# Fitting a minibinder to a predicted Roseobacteraceae kinase

The surface covered on this target, a predicted kinase from Roseobacteraceae, is made of helices and loops that present hydrophobic side chains among polar and charged ones. A 63-residue, three-helix minibinder lies across it.

Target sequence: MVEERLHLLCGKPAAGKSTLCAQLVRTAGAVVISEDAWLAALFGDQMASLKDFVRCSQKVRDVAGPHVVDLLRAGVTVVLDFQANTAESRAWMLGLARQAQVQAVLHHLDVPDAVCKARLTARNASGAHPFSVSEAQFDKLSAHFVPPSPDEGFRLVVHSI

Starting binder: NEEDNPDTPVGRNAQLRRRFAAMRPGKSLIAEARRVLDAPEEDESGEGLILYDAAVRVAEMAQ

Predicted structure:
Amino acid sequence: MVEERLHLLCGKPAAGKSTLCAQLVRTAGAVVISEDAWLAALFGDQMASLKDFVRCSQKVRDVAGPHVVDLLRAGVTVVLDFQANTAESRAWMLGLARQAQVQAVLHHLDVPDAVCKARLTARNASGAHPFSVSEAQFDKLSAHFVPPSPDEGFRLVVHSI
Amino acid sequence: NEEDNPDTPVGRNAQLRRRFAAMRPGKSLIAEARRVLDAPEEDESGEGLILYDAAVRVAEMAQ
Repeated sequence: MVEERLHLLCGKPAAGKSTLCAQLVRTAGAVVISEDAWLAALFGDQMASLKDFVRCSQKVRDVAGPHVVDLLRAGVTVVLDFQANTAESRAWMLGLARQAQVQAVLHHLDVPDAVCKARLTARNASGAHPFSVSEAQFDKLSAHFVPPSPDEGFRLVVHSI
Repeated sequence: NEEDNPDTPVGRNAQLRRRFAAMRPGKSLIAEARRVLDAPEEDESGEGLILYDAAVRVAEMAQ
């Protein structure tokens, strides 16, 4: 029996990934590994350019990947809170599940663009964010998003809210 | 809930995650990501695609 121990999250900006991540911790007893948190803590002062970000991001994945495989083999349920909006990133994460001989579950936060845009507009109006995403920038981020397919090899769970 | 209980492994991990989630990308990284996303033409070279993907990831992280 193949255990569903690896959880991935994909969705457009403001789709609700952090809320779902917290829910998975509560319901599945999962350990979260956050790409953003690790990058900020390890390399926050070393990422002045996009080239720096690419280099640092790869270092995080080089360490986190084997660590996640070890956790999965030890029977730990993991939420891998890494960017999973492209086929390439999802293939890397699926590879971890295959190495550990567990099933990957991909949670697709399928929230309409209008709802995501409304949430971003409200967030920008609060003035709390150092980077506000314009509607034109959202459209570019949305165009970069590759919708997941069950043919990729994970179990797909769609969340509309 | 268990995420608020620092006496459990779940609670300790959630507390640590919340501390790191408050960290933000630097201003020059954000400015470069914005410039790449706002560019009128896309660089379809190998490096250009890598940097565009990075710009998207930085923008998503800064949300």

The binder's second and third helices meet two target patches, one around Leu50 and Phe53, the other around Phe131, Leu141 and His144. All structures and binding outcomes here are computed, and none is measured. Each design mutates the best design so far, initially the starting binder.

## 1. Leu29→Ile/Tyr52→Leu/Val56→Lys

Binder Leu29, in helix 2, nestles among target Met47, Ser49, Leu50 and Phe53. In helix 3, Tyr52 grazes target Lys140 and His144, and Val56 touches target Leu141 and His144. The predicted verdict is destabilizing for binding, and the mutations are dropped.

Ile29 keeps those neighbors but loses a backbone hydrogen bond to target Ala48. Leu52 meets target His144, and Lys56 retains valine's partners. Altered branching at 29 or a charge beside target Leu141 may be responsible, but neither is isolated.

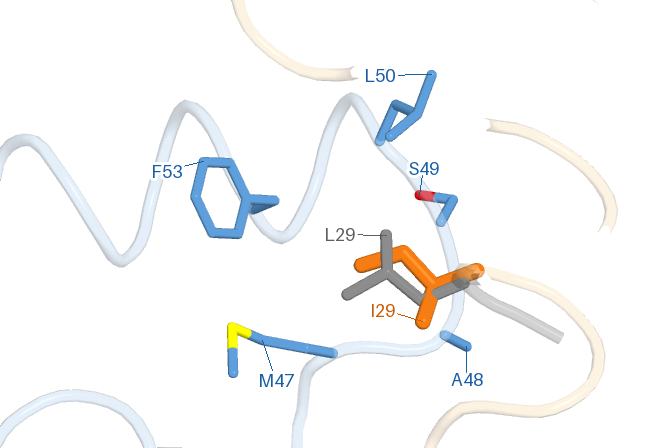
Leu29→Ile, old side chain gray and new orange, with target Met47, Ala48, Ser49, Leu50 and Phe53 in blue. Only one of the repeated predictions is pictured each time, with dashes for its possible hydrogen bonds; the text follows the consensus of the predictions, so the two can differ.

## 2. Asn13→Ser

Binder Asn13, in helix 1, has no lasting target contact. The mutation is predicted to be neutral for binding and is not kept. Serine also finds no partner, which probably explains the indifference.

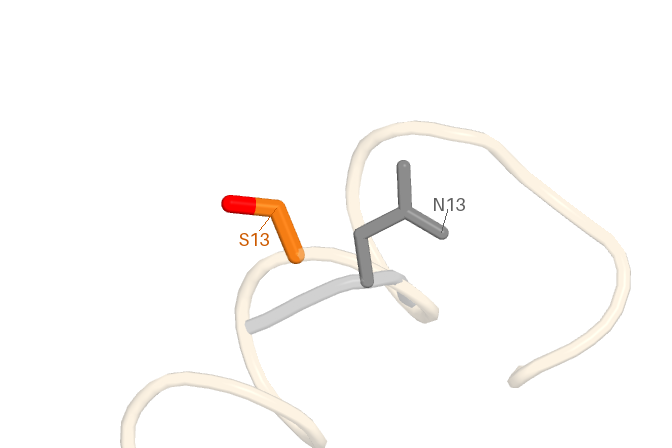
Asn13→Ser, with the old binder overlaid on the new pose and no target residue nearby.

## 3. Glu2→Asp/Asn13→Ser/Tyr52→Phe

Of these binder residues, only Tyr52 reaches the target, and lightly. The modelled association seems to hold, and the starting binder stays. Asp2 and Ser13 remain free, while Phe52 rests against target His144, suggesting that the tyrosine hydroxyl is dispensable.

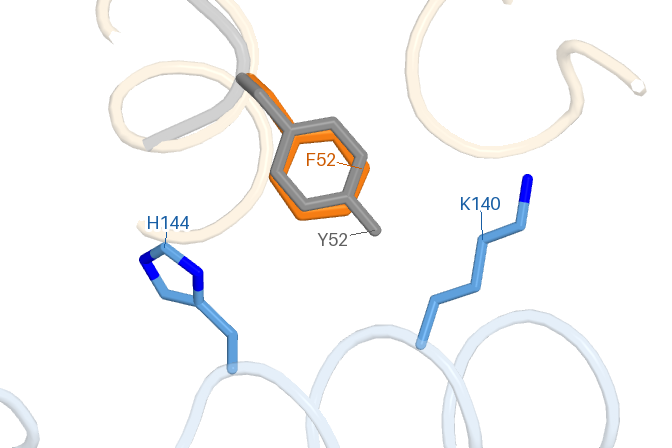
Tyr52→Phe beside target Lys140 and His144.

## 4. Tyr52→Phe

Binder Tyr52, skimming target Lys140 and His144, now changes alone. This seems to do nothing for predicted binding and is set aside. The ring again meets target His144, and binder Gln63 loses its backbone hydrogen bonds to target Arg123 and His129 without evident net cost.

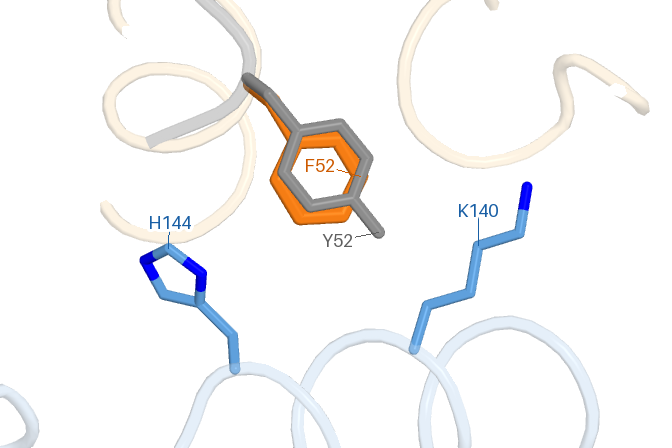
Tyr52→Phe with target Lys140 and His144.

## 5. Ser28→Arg

Binder Ser28, in helix 2, hydrogen-bonds to the backbone of target Ala48. The mutant is expected to bind as before and is not retained. Arginine lies against the same alanine, so packing may compensate for the lost bond.

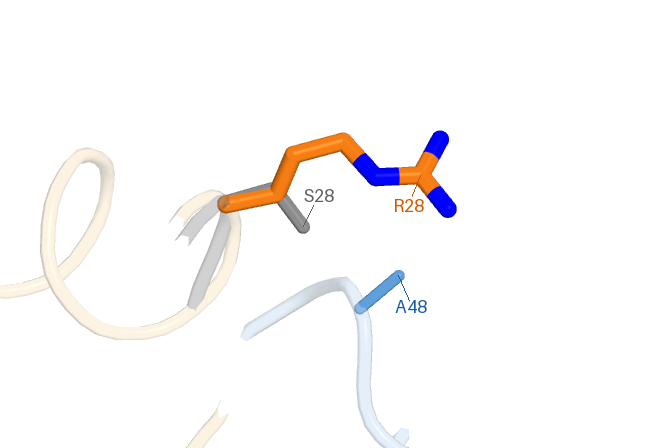
Ser28→Arg beside target Ala48.

## 6. Asn1→Tyr/Phe20→Ile/Tyr52→Leu

Binder Phe20, in helix 1, covers target Ala37 and Ala41; Asn1 is free and Tyr52 peripheral. The computed verdict is destabilizing for binding, so the starting binder stands.

Ile20 reaches only target Ala37, and neither Tyr1 nor Leu52 holds a contact. Isoleucine may be too short to span both alanines, though the three mutations cannot be separated.

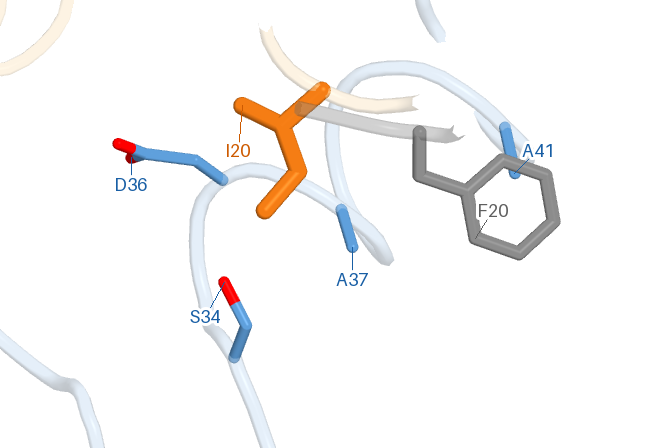
Phe20→Ile with target Ser34, Asp36, Ala37 and Ala41.

## 7. Glu2→Asp

Glu2 sits in the binder's N-terminal loop without a regular partner. Shortening it is predicted to be neutral for binding, and glutamate stays. Aspartate preserves the charge and likewise engages nothing.

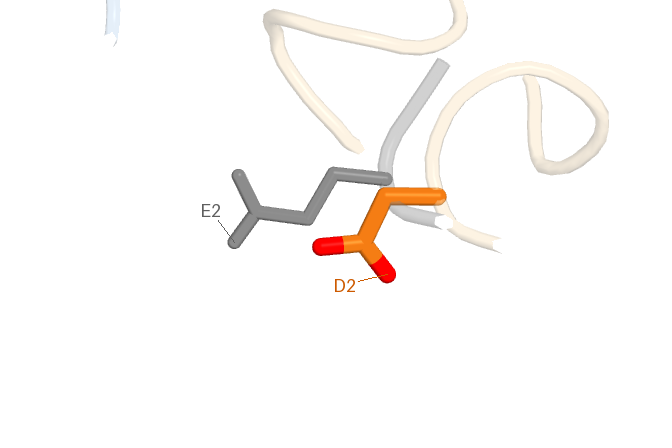
Glu2→Asp, with no target residue close enough to show.

## 8. Glu3→Asp/Arg17→His/Val36→Glu

Binder Glu3 is free, Arg17 in helix 1 brushes target Val32, and Val36 in helix 2 touches target Leu50. The modelled association seems unchanged, and nothing is carried forward.

Asp3 grazes target Arg26, His17 disengages, and Glu36 still meets target Leu50, plausibly through its methylene groups. The backbone bond between binder Leu29 and target Ala48 disappears, suggesting that it is not essential.

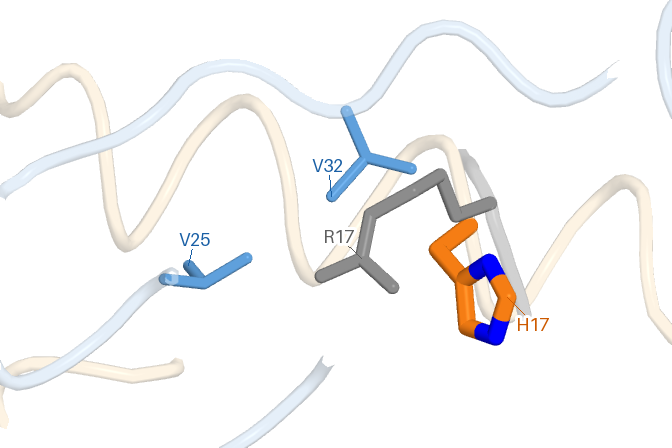
Arg17→His with target Val25 and Val32.

## 9. Asp38→Glu/Glu47→Met/Gln63→Leu

Binder Asp38 hydrogen-bonds to target Gln137, Glu47 forms a salt bridge with target Lys51, and the terminal Gln63 touches target Val133. The combination seems to make no difference to predicted binding and is left behind.

Glu38 keeps the hydrogen bond, Met47 gives up the salt bridge, and Leu63 adds contacts with target Pro13, Phe131 and Ser132. Better packing may offset the lost charge pair, or both may matter little.

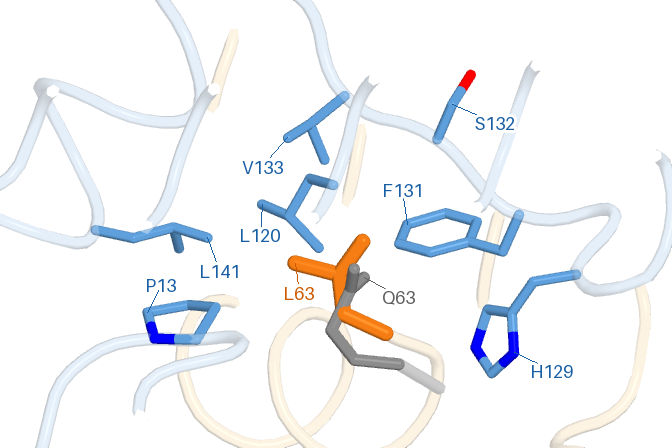
Gln63→Leu among target residues including Pro13, His129, Phe131, Ser132 and Val133.

## 10. Asn13→Glu/Leu29→Ala/Met61→Phe

Binder Asn13 is unengaged, Leu29 sits against target Met47, Leu50 and Phe53, and Met61 in helix 3 touches target Asp36 and Phe53. This design is predicted to bind less readily and is discarded.

Ala29 loses all three hydrophobic partners, Phe61 keeps only target Asp36, and Glu13 finds none. Thinner coverage of the hydrophobic patch is a likely cause, to which both 29 and 61 could contribute.

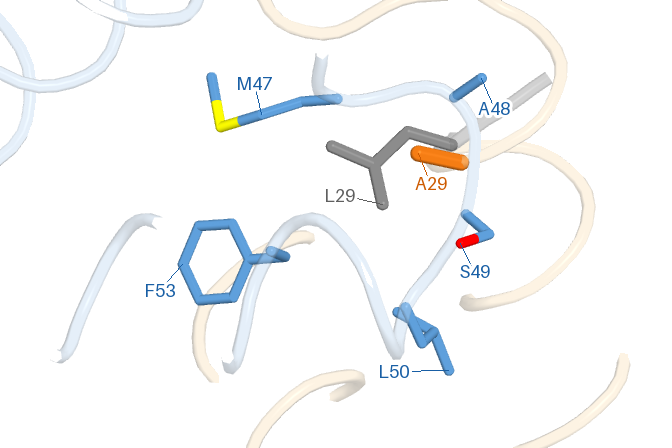
Leu29→Ala with target Met47, Ala48, Ser49, Leu50 and Phe53.

## 11. Glu3→Gln/Ala59→Leu/Ala62→Pro

Late in helix 3, binder Ala59 touches target Phe131 and Leu141, and Ala62 shares that phenylalanine; Glu3 is free. The predicted verdict is neutral for binding, and the starting binder remains.

Leu59 keeps both partners, Pro62 shifts to target Asp36, and Gln3 stays unengaged. Position 59 apparently has room for a larger hydrophobic group.

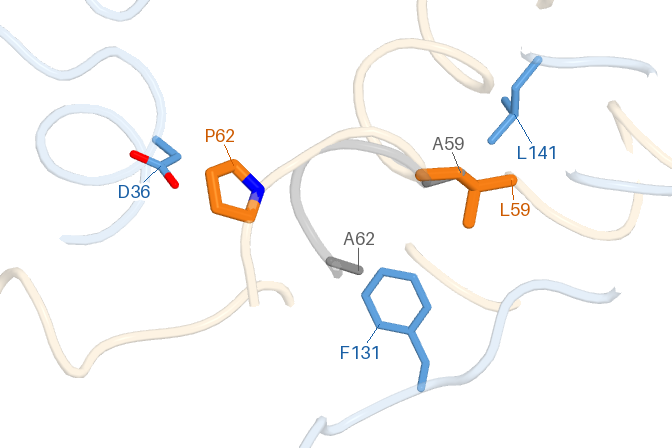
Ala59→Leu/Ala62→Pro with target Asp36, Phe131 and Leu141.

## 12. Glu42→Ile

Binder Glu42, in the loop between helices 2 and 3, makes no persistent target contact. The mutation is predicted to be beneficial for binding, and this becomes the best design so far.

Ile42 has no steady partner either. Elsewhere, binder Gln63 gains contact with target Pro13 and loses a hydrogen bond to target His129. These contacts do not explain the gain; altered loop shape or reduced negative charge might.

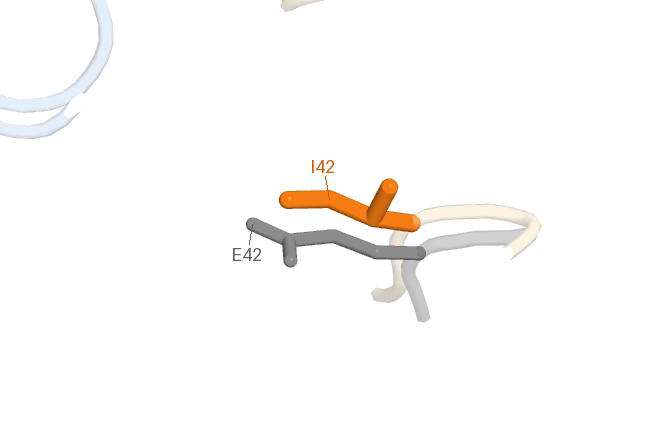
Glu42→Ile, with no target residue in range.

## 13. Glu2→Asp/Asn13→Ser/Ser28→Arg

In the Ile42 binder, Glu2 and Asn13 are free, and Ser28 bonds to the backbone of target Ala48. The computed association seems to hold, and the mutations are not adopted. Arg28 again trades that bond for packing while the others remain unengaged, echoing their separate results.

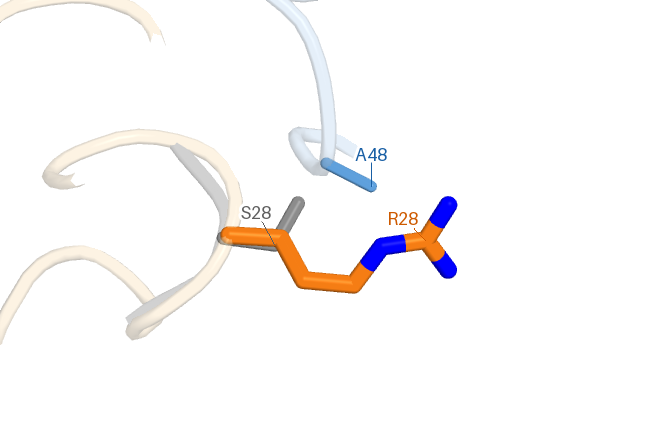
Ser28→Arg with target Ala48.

## 14. Ala55→Val

Binder Ala55, in helix 3, sets its methyl group against target Leu50. The change seems to hurt predicted binding greatly and is rejected.

Val55 still touches that leucine, but other contacts shift: binder Leu51 leaves target Lys51, and helix 1 gains new partners. Valine's two extra methyl groups probably crowd a tight junction, and its β-branching also suits a helix less well.

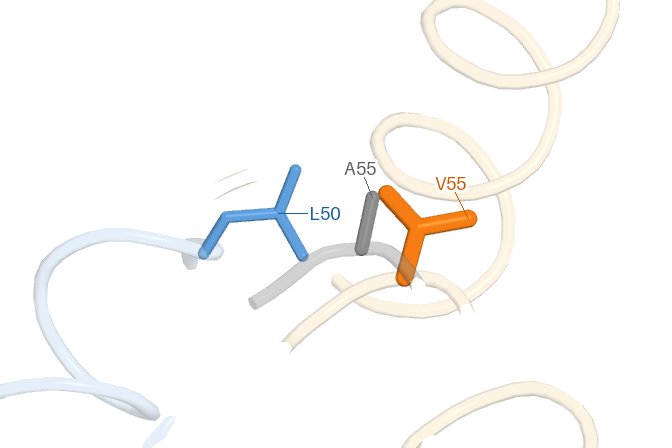
Ala55→Val beside target Leu50.

## 15. Glu2→Asp

The unengaged Glu2 is shortened again, now in the Ile42 binder. This design is expected to bind as before and is not kept. Asp2 also lacks a target partner, the likely reason.

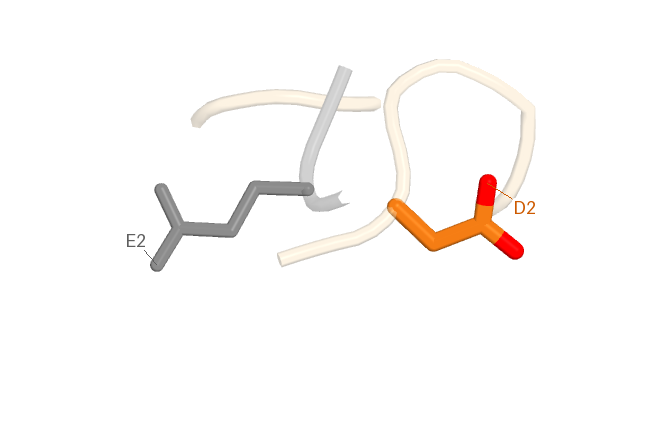
Glu2→Asp, with the old binder overlaid on the new pose and no target residue nearby.

## 16. Ala62→Gly

Binder Ala62 touches target Phe131 from the end of helix 3. The predicted verdict is neutral for binding, so alanine stays.

The Gly62 backbone hydrogen-bonds to target Asp36 and His129, while binder Met61 leaves target Phe53. A more flexible terminus may exchange hydrophobic packing for polar bonds at little net gain.

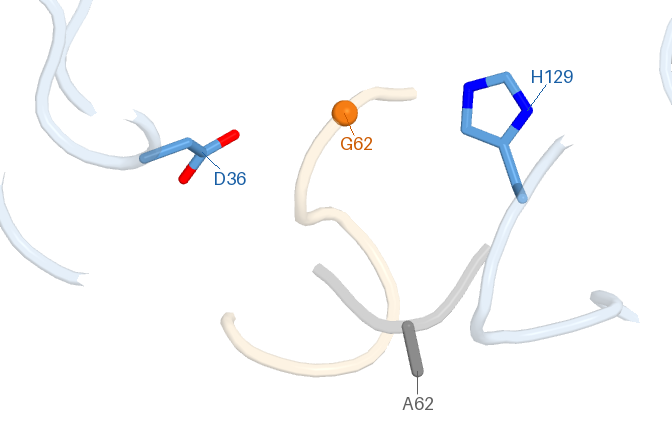
Ala62→Gly with target Asp36 and His129, the old binder overlaid on the new pose.

## 17. Met23→Thr/Tyr52→Leu/Asp53→Phe

Binder Met23, in a loop, touches target Ala40 and Ala41. Tyr52 skims target Lys140 and His144, and Asp53 contacts and hydrogen-bonds to that histidine. Together the mutations are predicted to be beneficial for binding, and all are kept.

Thr23 disengages, while binder Leu52 and Phe53 both lie against target His144. The binder's N-terminus also engages, with Glu2 forming a salt bridge to target Arg26. Nonpolar packing around the histidine ring may outweigh the lost hydrogen bond, but no single mutation can take credit, and Tyr52→Leu also appears in two poorer designs.

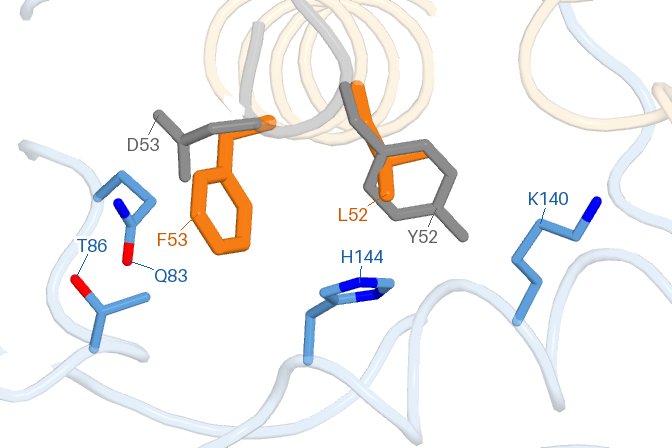
Asp53→Phe/Tyr52→Leu with target Gln83, Thr86, Lys140 and His144.

## What this target wants from a binder

The best design overall is design 17, carrying Met23→Thr/Glu42→Ile/Tyr52→Leu/Asp53→Phe. Its predicted binding is far better than the starting binder's, and its interface is modelled with confidence.

Final binder: NEEDNPDTPVGRNAQLRRRFAATRPGKSLIAEARRVLDAPEIDESGEGLILLFAAVRVAEMAQ

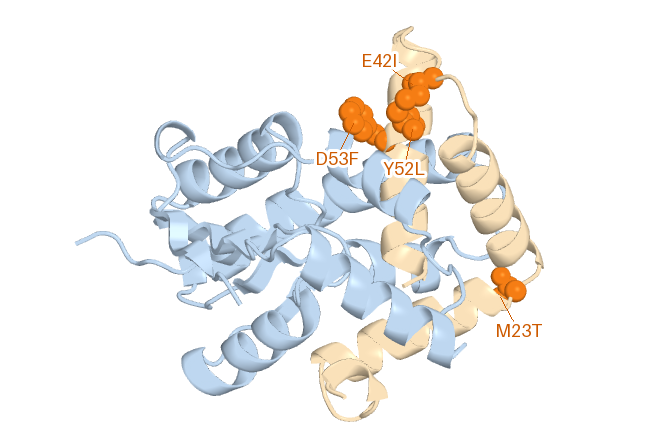
The final complex, with the target pale blue, the binder pale orange and side chains that differ from the start as orange spheres.

The predictions favor closely fitted hydrophobic coverage of target Leu50 and Phe53, with leucine at binder position 29, a small alanine at 55 and valine at 58. Binder Ile30, Leu37, Val56 and Ala59 cover the patch around target Phe131 and Leu141. Polar links persist from binder Arg57 to target Glu35 and from binder Asp38 to target Gln137, though their worth is not isolated.

The predictions also favor isoleucine at binder position 42, and leucine and phenylalanine at 52 and 53, beside target His144, together with threonine at 23. They argue most clearly against valine at 55. Replacing binder Leu29, shrinking Phe20, enlarging Met61 or charging Val56 is suspect on the weaker evidence of combined mutations. The substitutions tried at binder positions 2, 13 and 28, and extra contacts at the C-terminus, bring no predicted advantage.